# Designing a minibinder for a quercetin dioxygenase-like cupin

The target is a quercetin dioxygenase-like cupin family protein from Pseudomonadota.

Target sequence: MTPVDSVHQLNRARHFTWKDRPEEIVLGTITRKFVTSERIMIGEVRFKKGDQVPVHSHPNEQFTHVVQGRLRFFVADAEIDVSAGELIFIPSGVDHSVHALEDTLEYDVFTPPRSDWIAQDSNFFSKGPARRL

Starting binder: PSEEKEEAYEEVYKNMERAAKMLARHWVRGERPDEEFREYMLTFADGYAELFGFDPEEDKEYYKRIRKAMRELVEKYLKVAKVEDKKRRAAQ

Co-folded model of the target and the binder:
């Protein structure tokens, strides 16, 4: 968790680079990085062709923007292929799964921030429950 | 041992069944080969095992149980999905 600025500090823009963010393995060859504010999280996620994200859900609303490559999303009863330059919206609580059709770079936007991702980052020495997706 | 691991196994099983049920429907509607689905879903079984903290070297017996359970779930839900798809097509 990022410390909350005190009332005695000026609120300032913060500059990040993805290069400087810690990289985490999600599953197999899938990796992610994230930045977050109080209300919004952005994740950078990388896939190799053939990578799979198992079916899961979370209460956070999600946009996924594919910048390079191609992902097949299974979202409830919908099957949607998302190519570079395209986006998908995943509603709160809806089961979804992903199959990488190509090596892929994509960005997720979550609101609220994924508290499970933040907690895993702060629980370096413990194994958390399976909510890391 | 392993009350904690049996609880984790129960969660893996619930997730595998949810996944098999959902994805079998997509596979059947997409008219993709059953054998591709069988192979695809075994990767999910291993993925769920890893996500719930099973180690492939230390927990070999759990991986065997998980993979067997997934094979059974896959056959069950392929059959269910094919019946559903046949009814859906007939209603059109």
């Amino acid at each position: 968790m990022t410390p909350v600025d005190s009332v005695h500090q000026l609120n300032r823009a913060r500059h990040f680079t993805w290069k400087d963010r810690p990289e985490e393995i999600v599953l197999g060859t899938i990796t992610r990085k994230f930045v977050t504010s109080e209300r919004i999280m952005i994740g950078e996620v990388r896939f190799k062709k053939g990578d799979q994200v198992p079916v899961h859900s979370h209460p956070n609303e999600q946009f996924t923007h594919v910048v390079q490559g191609r992902l097949r999303f299974f979202v409830a009863d919908a099957e949607i292929d998302v190519s570079a330059g395209e986006l998908i919206f995943i509603p709160s609580g809806v089961d979804h799964s992903v199959h990488a059709l190509e090596d892929t770079l994509e960005y997720d936007v979550f609101t609220p921030p994924r508290s499970d991702w933040i907690a895993q980052d702060s629980n370096f020495f413990s194994k958390g429950p399976a909510r890391r997706l | 041992p392993s009350e904690e691991k049996e609880e984790a196994y129960e969660e893996v099983y619930k997730n595998m069944e949810r996944a098999a049920k959902m994805l079998a429907r997509h596979w059947v509607r997409g008219e993709r080969p059953d054998e591709e689905f069988r192979e695809y879903m075994l990767t999910f079984a291993d993925g769920y095992a890893e996500l719930f903290g099973f180690d492939p070297e230390e927990d070999k017996e759990y991986y065997k149980r998980i993979r067997k359970a997934m094979r059974e779930l896959v056959e069950k839900y392929l059959k269910v999905a094919k019946v559903e798809d046949k009814k859906r097509r007939a209603a059109q």

All structures here are computer models, and every effect on binding is predicted from them rather than measured.

## The contact faces of helices 1 and 2

Problem: What does Y48G/L51N, in binder helix 2, do to the starting design?

Solution: It brings a large predicted loss. Tyr48 packs on target Pro54 and hydrogen-bonds to the Val55 backbone, while Leu51 rests against target Leu27, Ala130 and Leu133. Gly48 makes no lasting contact, and Asn51 has only a backbone hydrogen bond to target Arg132. New hydrogen bonds elsewhere apparently cannot replace the hydrophobic packing.

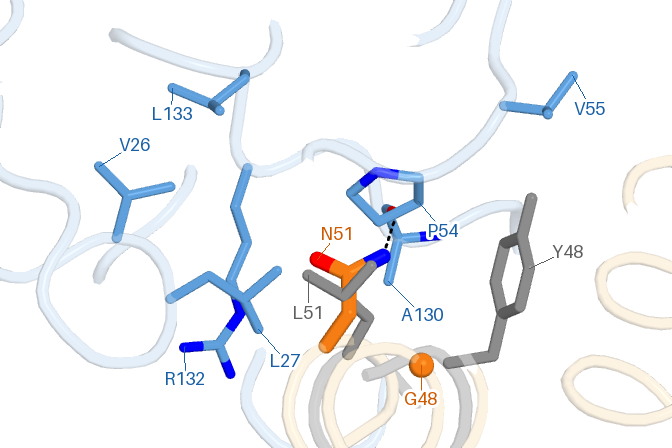
Y48G/L51N near target Leu27, Pro54, Val55 and Leu133, with old side chains gray, new ones orange and target residues blue. Only one of the repeated predictions is pictured each time, with dashes for its possible hydrogen bonds; the description keeps to bonds found in a majority of the models.

Problem: How does A19L fare in helix 1?

Solution: It is computed to be highly unfavorable. Ala19 sits against target Val55, and with leucine the model finds no reliable binding arrangement. The space probably fits a methyl group and little more.

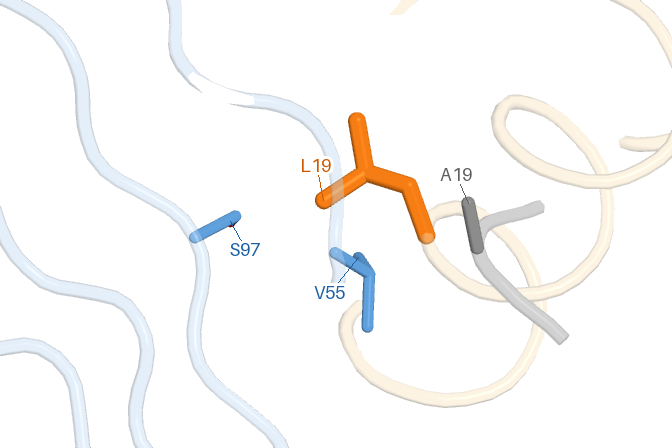
A19L beside target Val55 and Ser97.

Problem: What happens next door with R18W?

Solution: The modelled interaction gets much weaker. Arg18 packs on target Asp95 and forms a salt bridge with it. Tryptophan is bulky and cannot pair with that negative charge, which may explain why the mutant has no convincing placement.

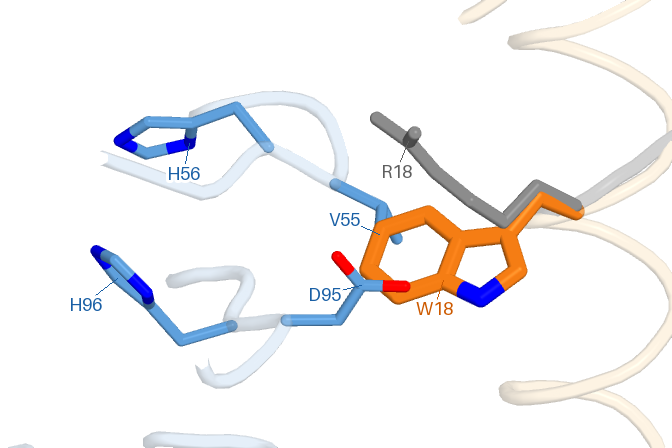
R18W, overlaid on the earlier pose, near target Val55, His56 and Asp95.

Problem: What follows from H26T/Y48R, one edit in each helix?

Solution: The pair is predicted to destabilize the complex severely. His26 lies against target Phe74, Asp77, Ala78 and Glu79 and hydrogen-bonds to the Ala76 backbone. Its ring and that of Tyr48 both combine packing with a hydrogen bond. With both gone the docking is uncertain, and either edit could be responsible.

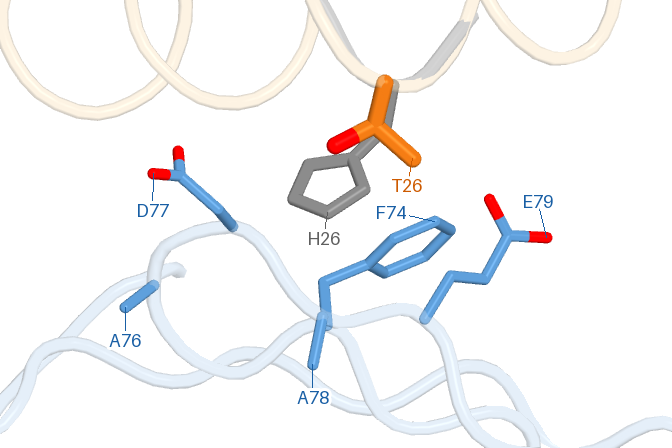
H26T, overlaid on the earlier pose, near target Phe74, Ala76, Asp77 and Glu79.

Problem: How does the binder respond to R18Q/E50L?

Solution: This mutant is predicted to diminish binding sharply. Gln18 hydrogen-bonds to target Asp95 but gives up the salt bridge and packing. Leu50 touches target Leu27 as Glu50 does, so the missing positive charge is the likelier cause.

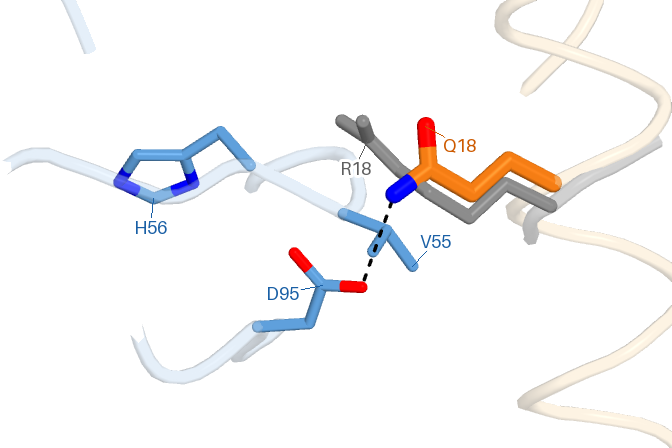
R18Q near target Val55, His56 and Asp95.

Problem: What is the effect of R18P/Y40F?

Solution: The predicted loss is large, and no dependable bound structure emerges. Proline removes the salt bridge to target Asp95 and tends to disrupt helices. Tyr40, in helix 2, packs on target Gln52 and His99. Phenylalanine preserves its ring, but that edit cannot be judged separately here.

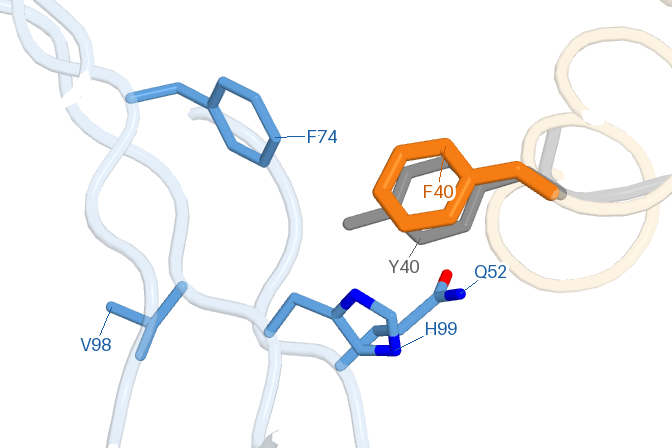
Y40F among target Gln52, Phe74, Val98 and His99.

## Helix 3 and the middle of helix 2

Problem: What does Y63R do in helix 3?

Solution: It is predicted to boost binding, and this mutant replaces the start as the best design so far. Neither side chain has a lasting contact with the target. Binder Phe44 picks up packing on target Ser97, but the contacts do not really explain the gain.

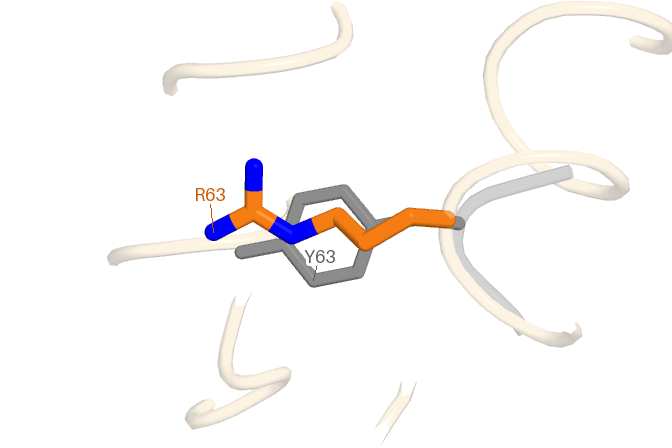
Y63R, with no target residue near enough to draw.

Problem: With Arg63 in place, how does F44M/Y77F fare?

Solution: The modelled interaction gets stronger, and both edits join the best design so far. Met44 retains packing on target Gln52 and Pro54 and lets go of Ser97. Both it and binder Tyr40 now make backbone hydrogen bonds to Gln52. Flexible methionine may let helix 2 settle against this strand. Binder position 77 stays off the interface, though its edit could contribute indirectly.

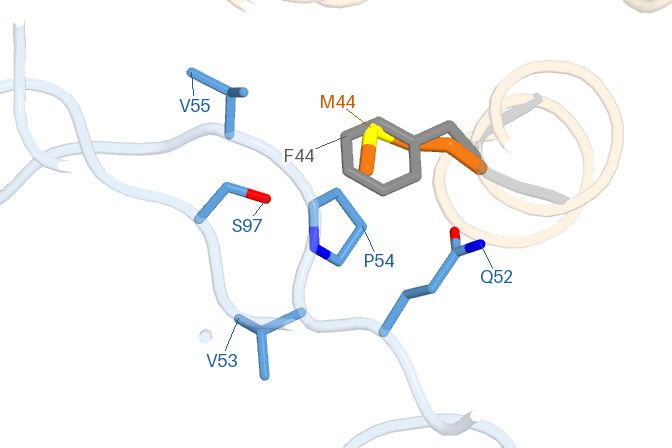
F44M beside target Gln52, Pro54 and Ser97.

Problem: What does R18Q/E50L do on this new background?

Solution: It is again computed to be very unfavorable, now without a reliable pose. In the best design so far, Glu50 packs on target Leu27 and Arg131, hydrogen-bonds to the Gly28 backbone and forms a salt bridge with Arg131. The mutant thus removes charge pairs with both Asp95 and Arg131 of the target.

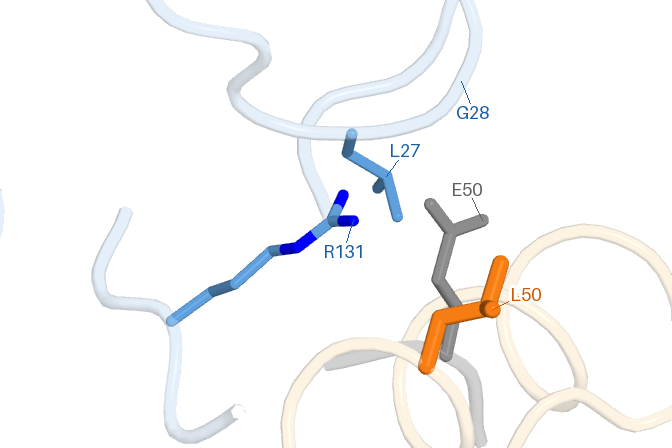
E50L, overlaid on the earlier pose, near target Leu27, Gly28 and Arg131.

Problem: What comes of M44T?

Solution: Predicted binding is about the same, and Met44 stays. Threonine loses the packing on target Gln52 and Pro54 but keeps the backbone hydrogen bond and adds another hydrogen bond to Gln52. The polar contact plausibly offsets the lost packing.

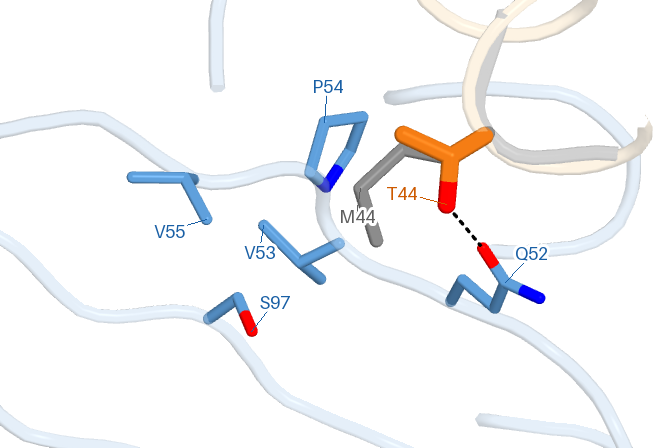
M44T beside target Gln52 and Pro54.

## Around the hydrophobic patch

Problem: How does R18F fare in helix 1?

Solution: It is predicted to destabilize the complex greatly, leaving no trustworthy placement. Like tryptophan, phenylalanine offers surface for packing but no charge to complement target Asp95.

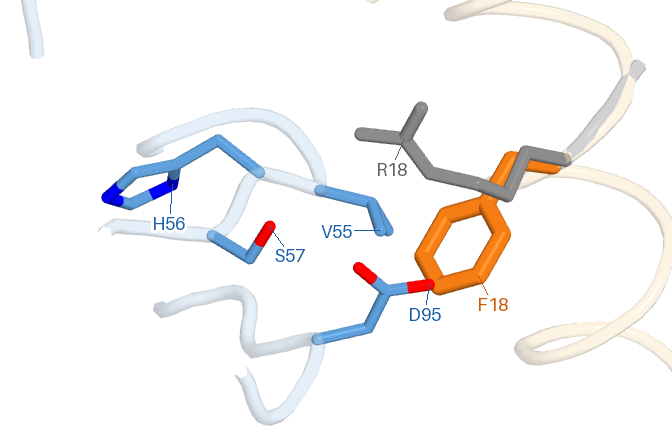
R18F, overlaid on the earlier pose, near target Val55, His56 and Asp95.

Problem: What does M44S/G47K do in helix 2?

Solution: The result is a predicted loss. Ser44 hydrogen-bonds to target Gln52 but lacks methionine's packing and backbone bond. Gly47 only grazes target Leu27, whereas Lys47 packs on Leu27 and Pro54. Serine may be too small, or lysine's charge may suit this nonpolar spot poorly.

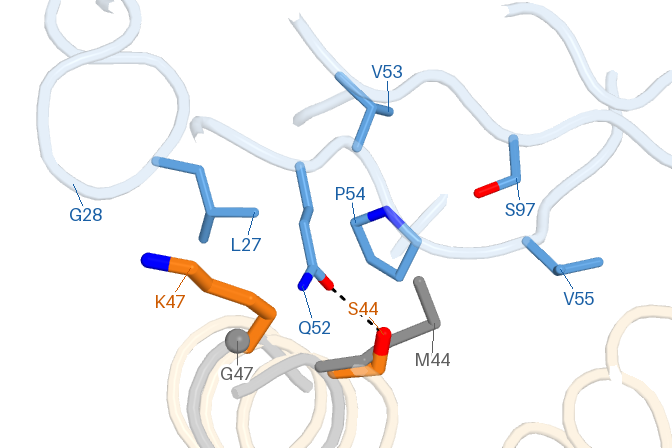
M44S/G47K near target Leu27, Gln52 and Pro54.

Problem: What happens when R25E reverses a charge in helix 1?

Solution: The modelled interaction barely changes, and Arg25 stays. The salt bridge to target Asp77 disappears, while binder Leu51 and Phe52 gain packing on target Pro54 and Ala130, respectively. Either the bridge contributes little or these contacts compensate.

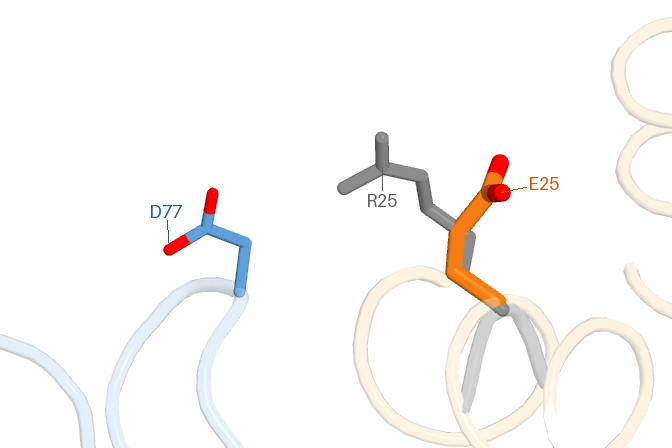
R25E near target Asp77.

Problem: How about R32H/L51W, in a binder loop and helix 2?

Solution: Together they are predicted to diminish binding. Arg32 forms a salt bridge with target Glu79, despite the like charge of target Arg72 nearby, and His32 hardly reaches either. Trp51 keeps leucine's packing on target Leu27 and Leu133, trading Arg131 for Pro54, His56 and Arg132. The lost bridge or an awkward fit of the larger ring could be the cause.

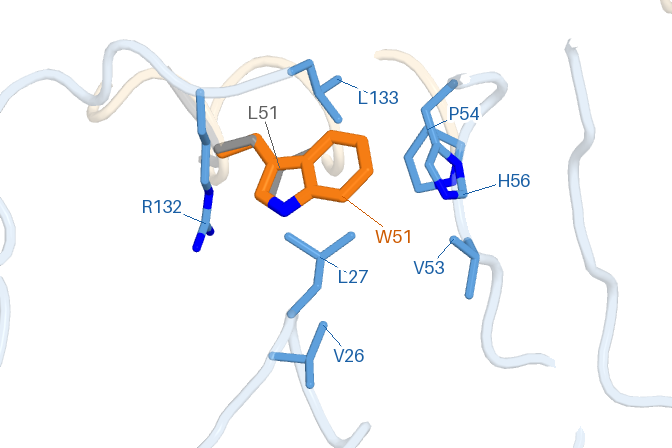
L51W among target Leu27, Pro54, His56, Arg132 and Leu133.

## Charged positions along the helices

Problem: What does R18K do?

Solution: It is computed to be roughly neutral, and Arg18 stays. Lysine preserves both the packing and the salt bridge with target Asp95. Set beside the aromatic mutants, this suggests that a positive charge on a long, flexible chain is what counts.

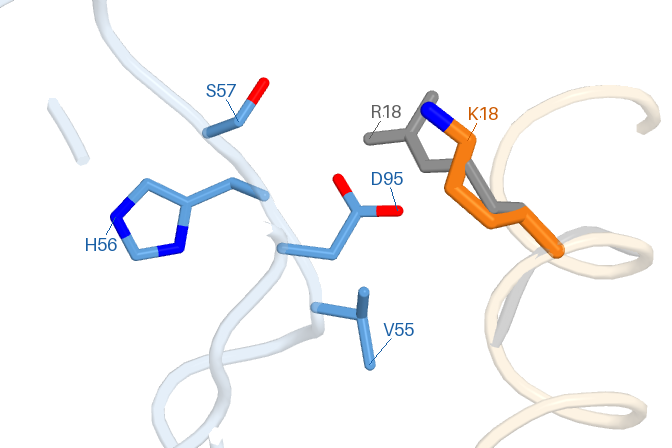
R18K near target Val55, His56 and Asp95.

Problem: What is the effect of D85E in helix 3?

Solution: There is no clear predicted gain or loss, so Asp85 remains. Neither acid makes steady contact with the target. Binder Leu51 loses its packing on target Arg131 at no evident cost.

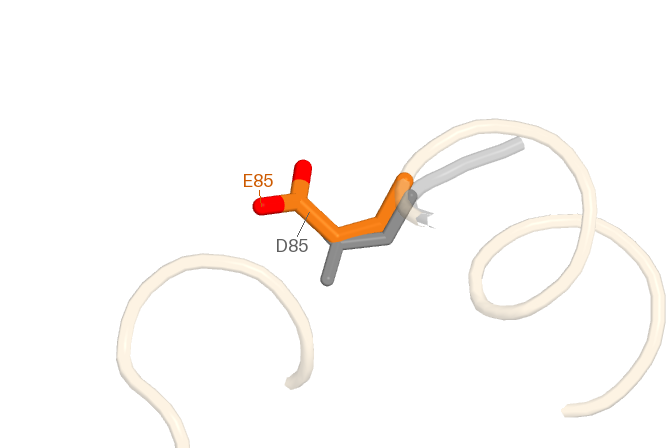
D85E, with no target residue near enough to draw.

Problem: How does R18A/R25V fare in helix 1?

Solution: The modelled interaction gets far weaker, and the binder's position becomes uncertain. Neither new side chain can form a salt bridge to target Asp95 or Asp77. Since R25E is tolerated, losing Arg18 is the more probable cause.

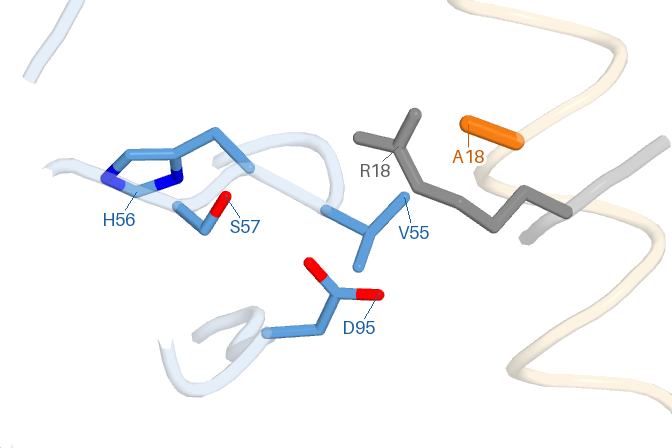
R18A near target Val55, His56 and Asp95.

Problem: What follows from Y40W/E50N in helix 2?

Solution: The pair is computed to be unfavorable. Trp40 keeps its contacts with target Gln52 but packs on Phe74 in place of His99. Asn50 merely brushes target Leu27, losing the links to Gly28 and Arg131. Binder Met44 and Leu51 also shed some packing. The shorter, uncharged Asn50 is a plausible cause, though tryptophan may share the cost.

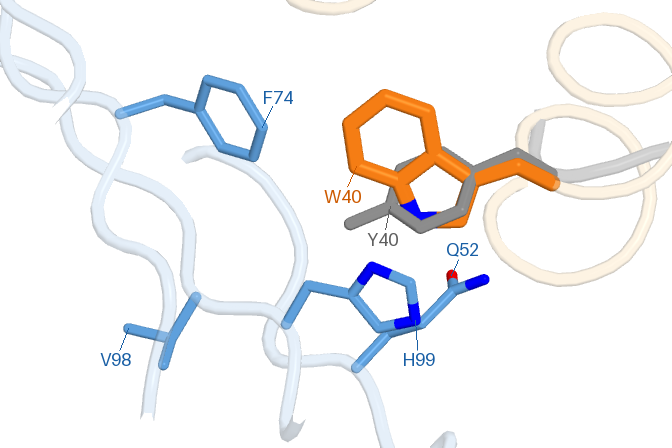
Y40W among target Gln52, Phe74, Val98 and His99.

## What the target wants

The best design overall carries F44M/Y63R/Y77F. Its interface is modelled with confidence, and it is predicted to bind far better than the start.

Final binder: PSEEKEEAYEEVYKNMERAAKMLARHWVRGERPDEEFREYMLTMADGYAELFGFDPEEDKEYRKRIRKAMRELVEKFLKVAKVEDKKRRAAQ

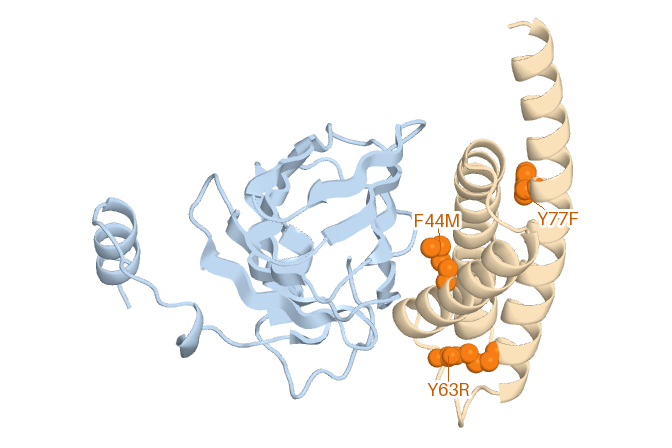
The final complex, with the target pale blue, the binder pale orange and side chains that differ from the start as orange spheres.

The predictions most clearly favor arginine or lysine at binder position 18, facing target Asp95, and small alanine at 19, against target Val55. Binder Met22 and Leu23, never edited, cover the hydrophobic patch at target Val55 and Phe74. Methionine or threonine suits position 44, beside target Gln52.

Evidence from paired edits, which is less direct, favors keeping His26 and Tyr48 for packing and hydrogen bonds to the target backbone. It likewise supports Tyr40 by target Gln52, Leu51 against target Leu27 and Leu133, and Arg32 and Glu50 opposite target Glu79 and Arg131. Binder positions 25 and 85 appear more forgiving, and Arg63 helps without a direct contact.

Above all, the predictions argue against an uncharged residue at 18, added bulk at 19, and stripping the hydrophobic side chains from 48 and 51 together.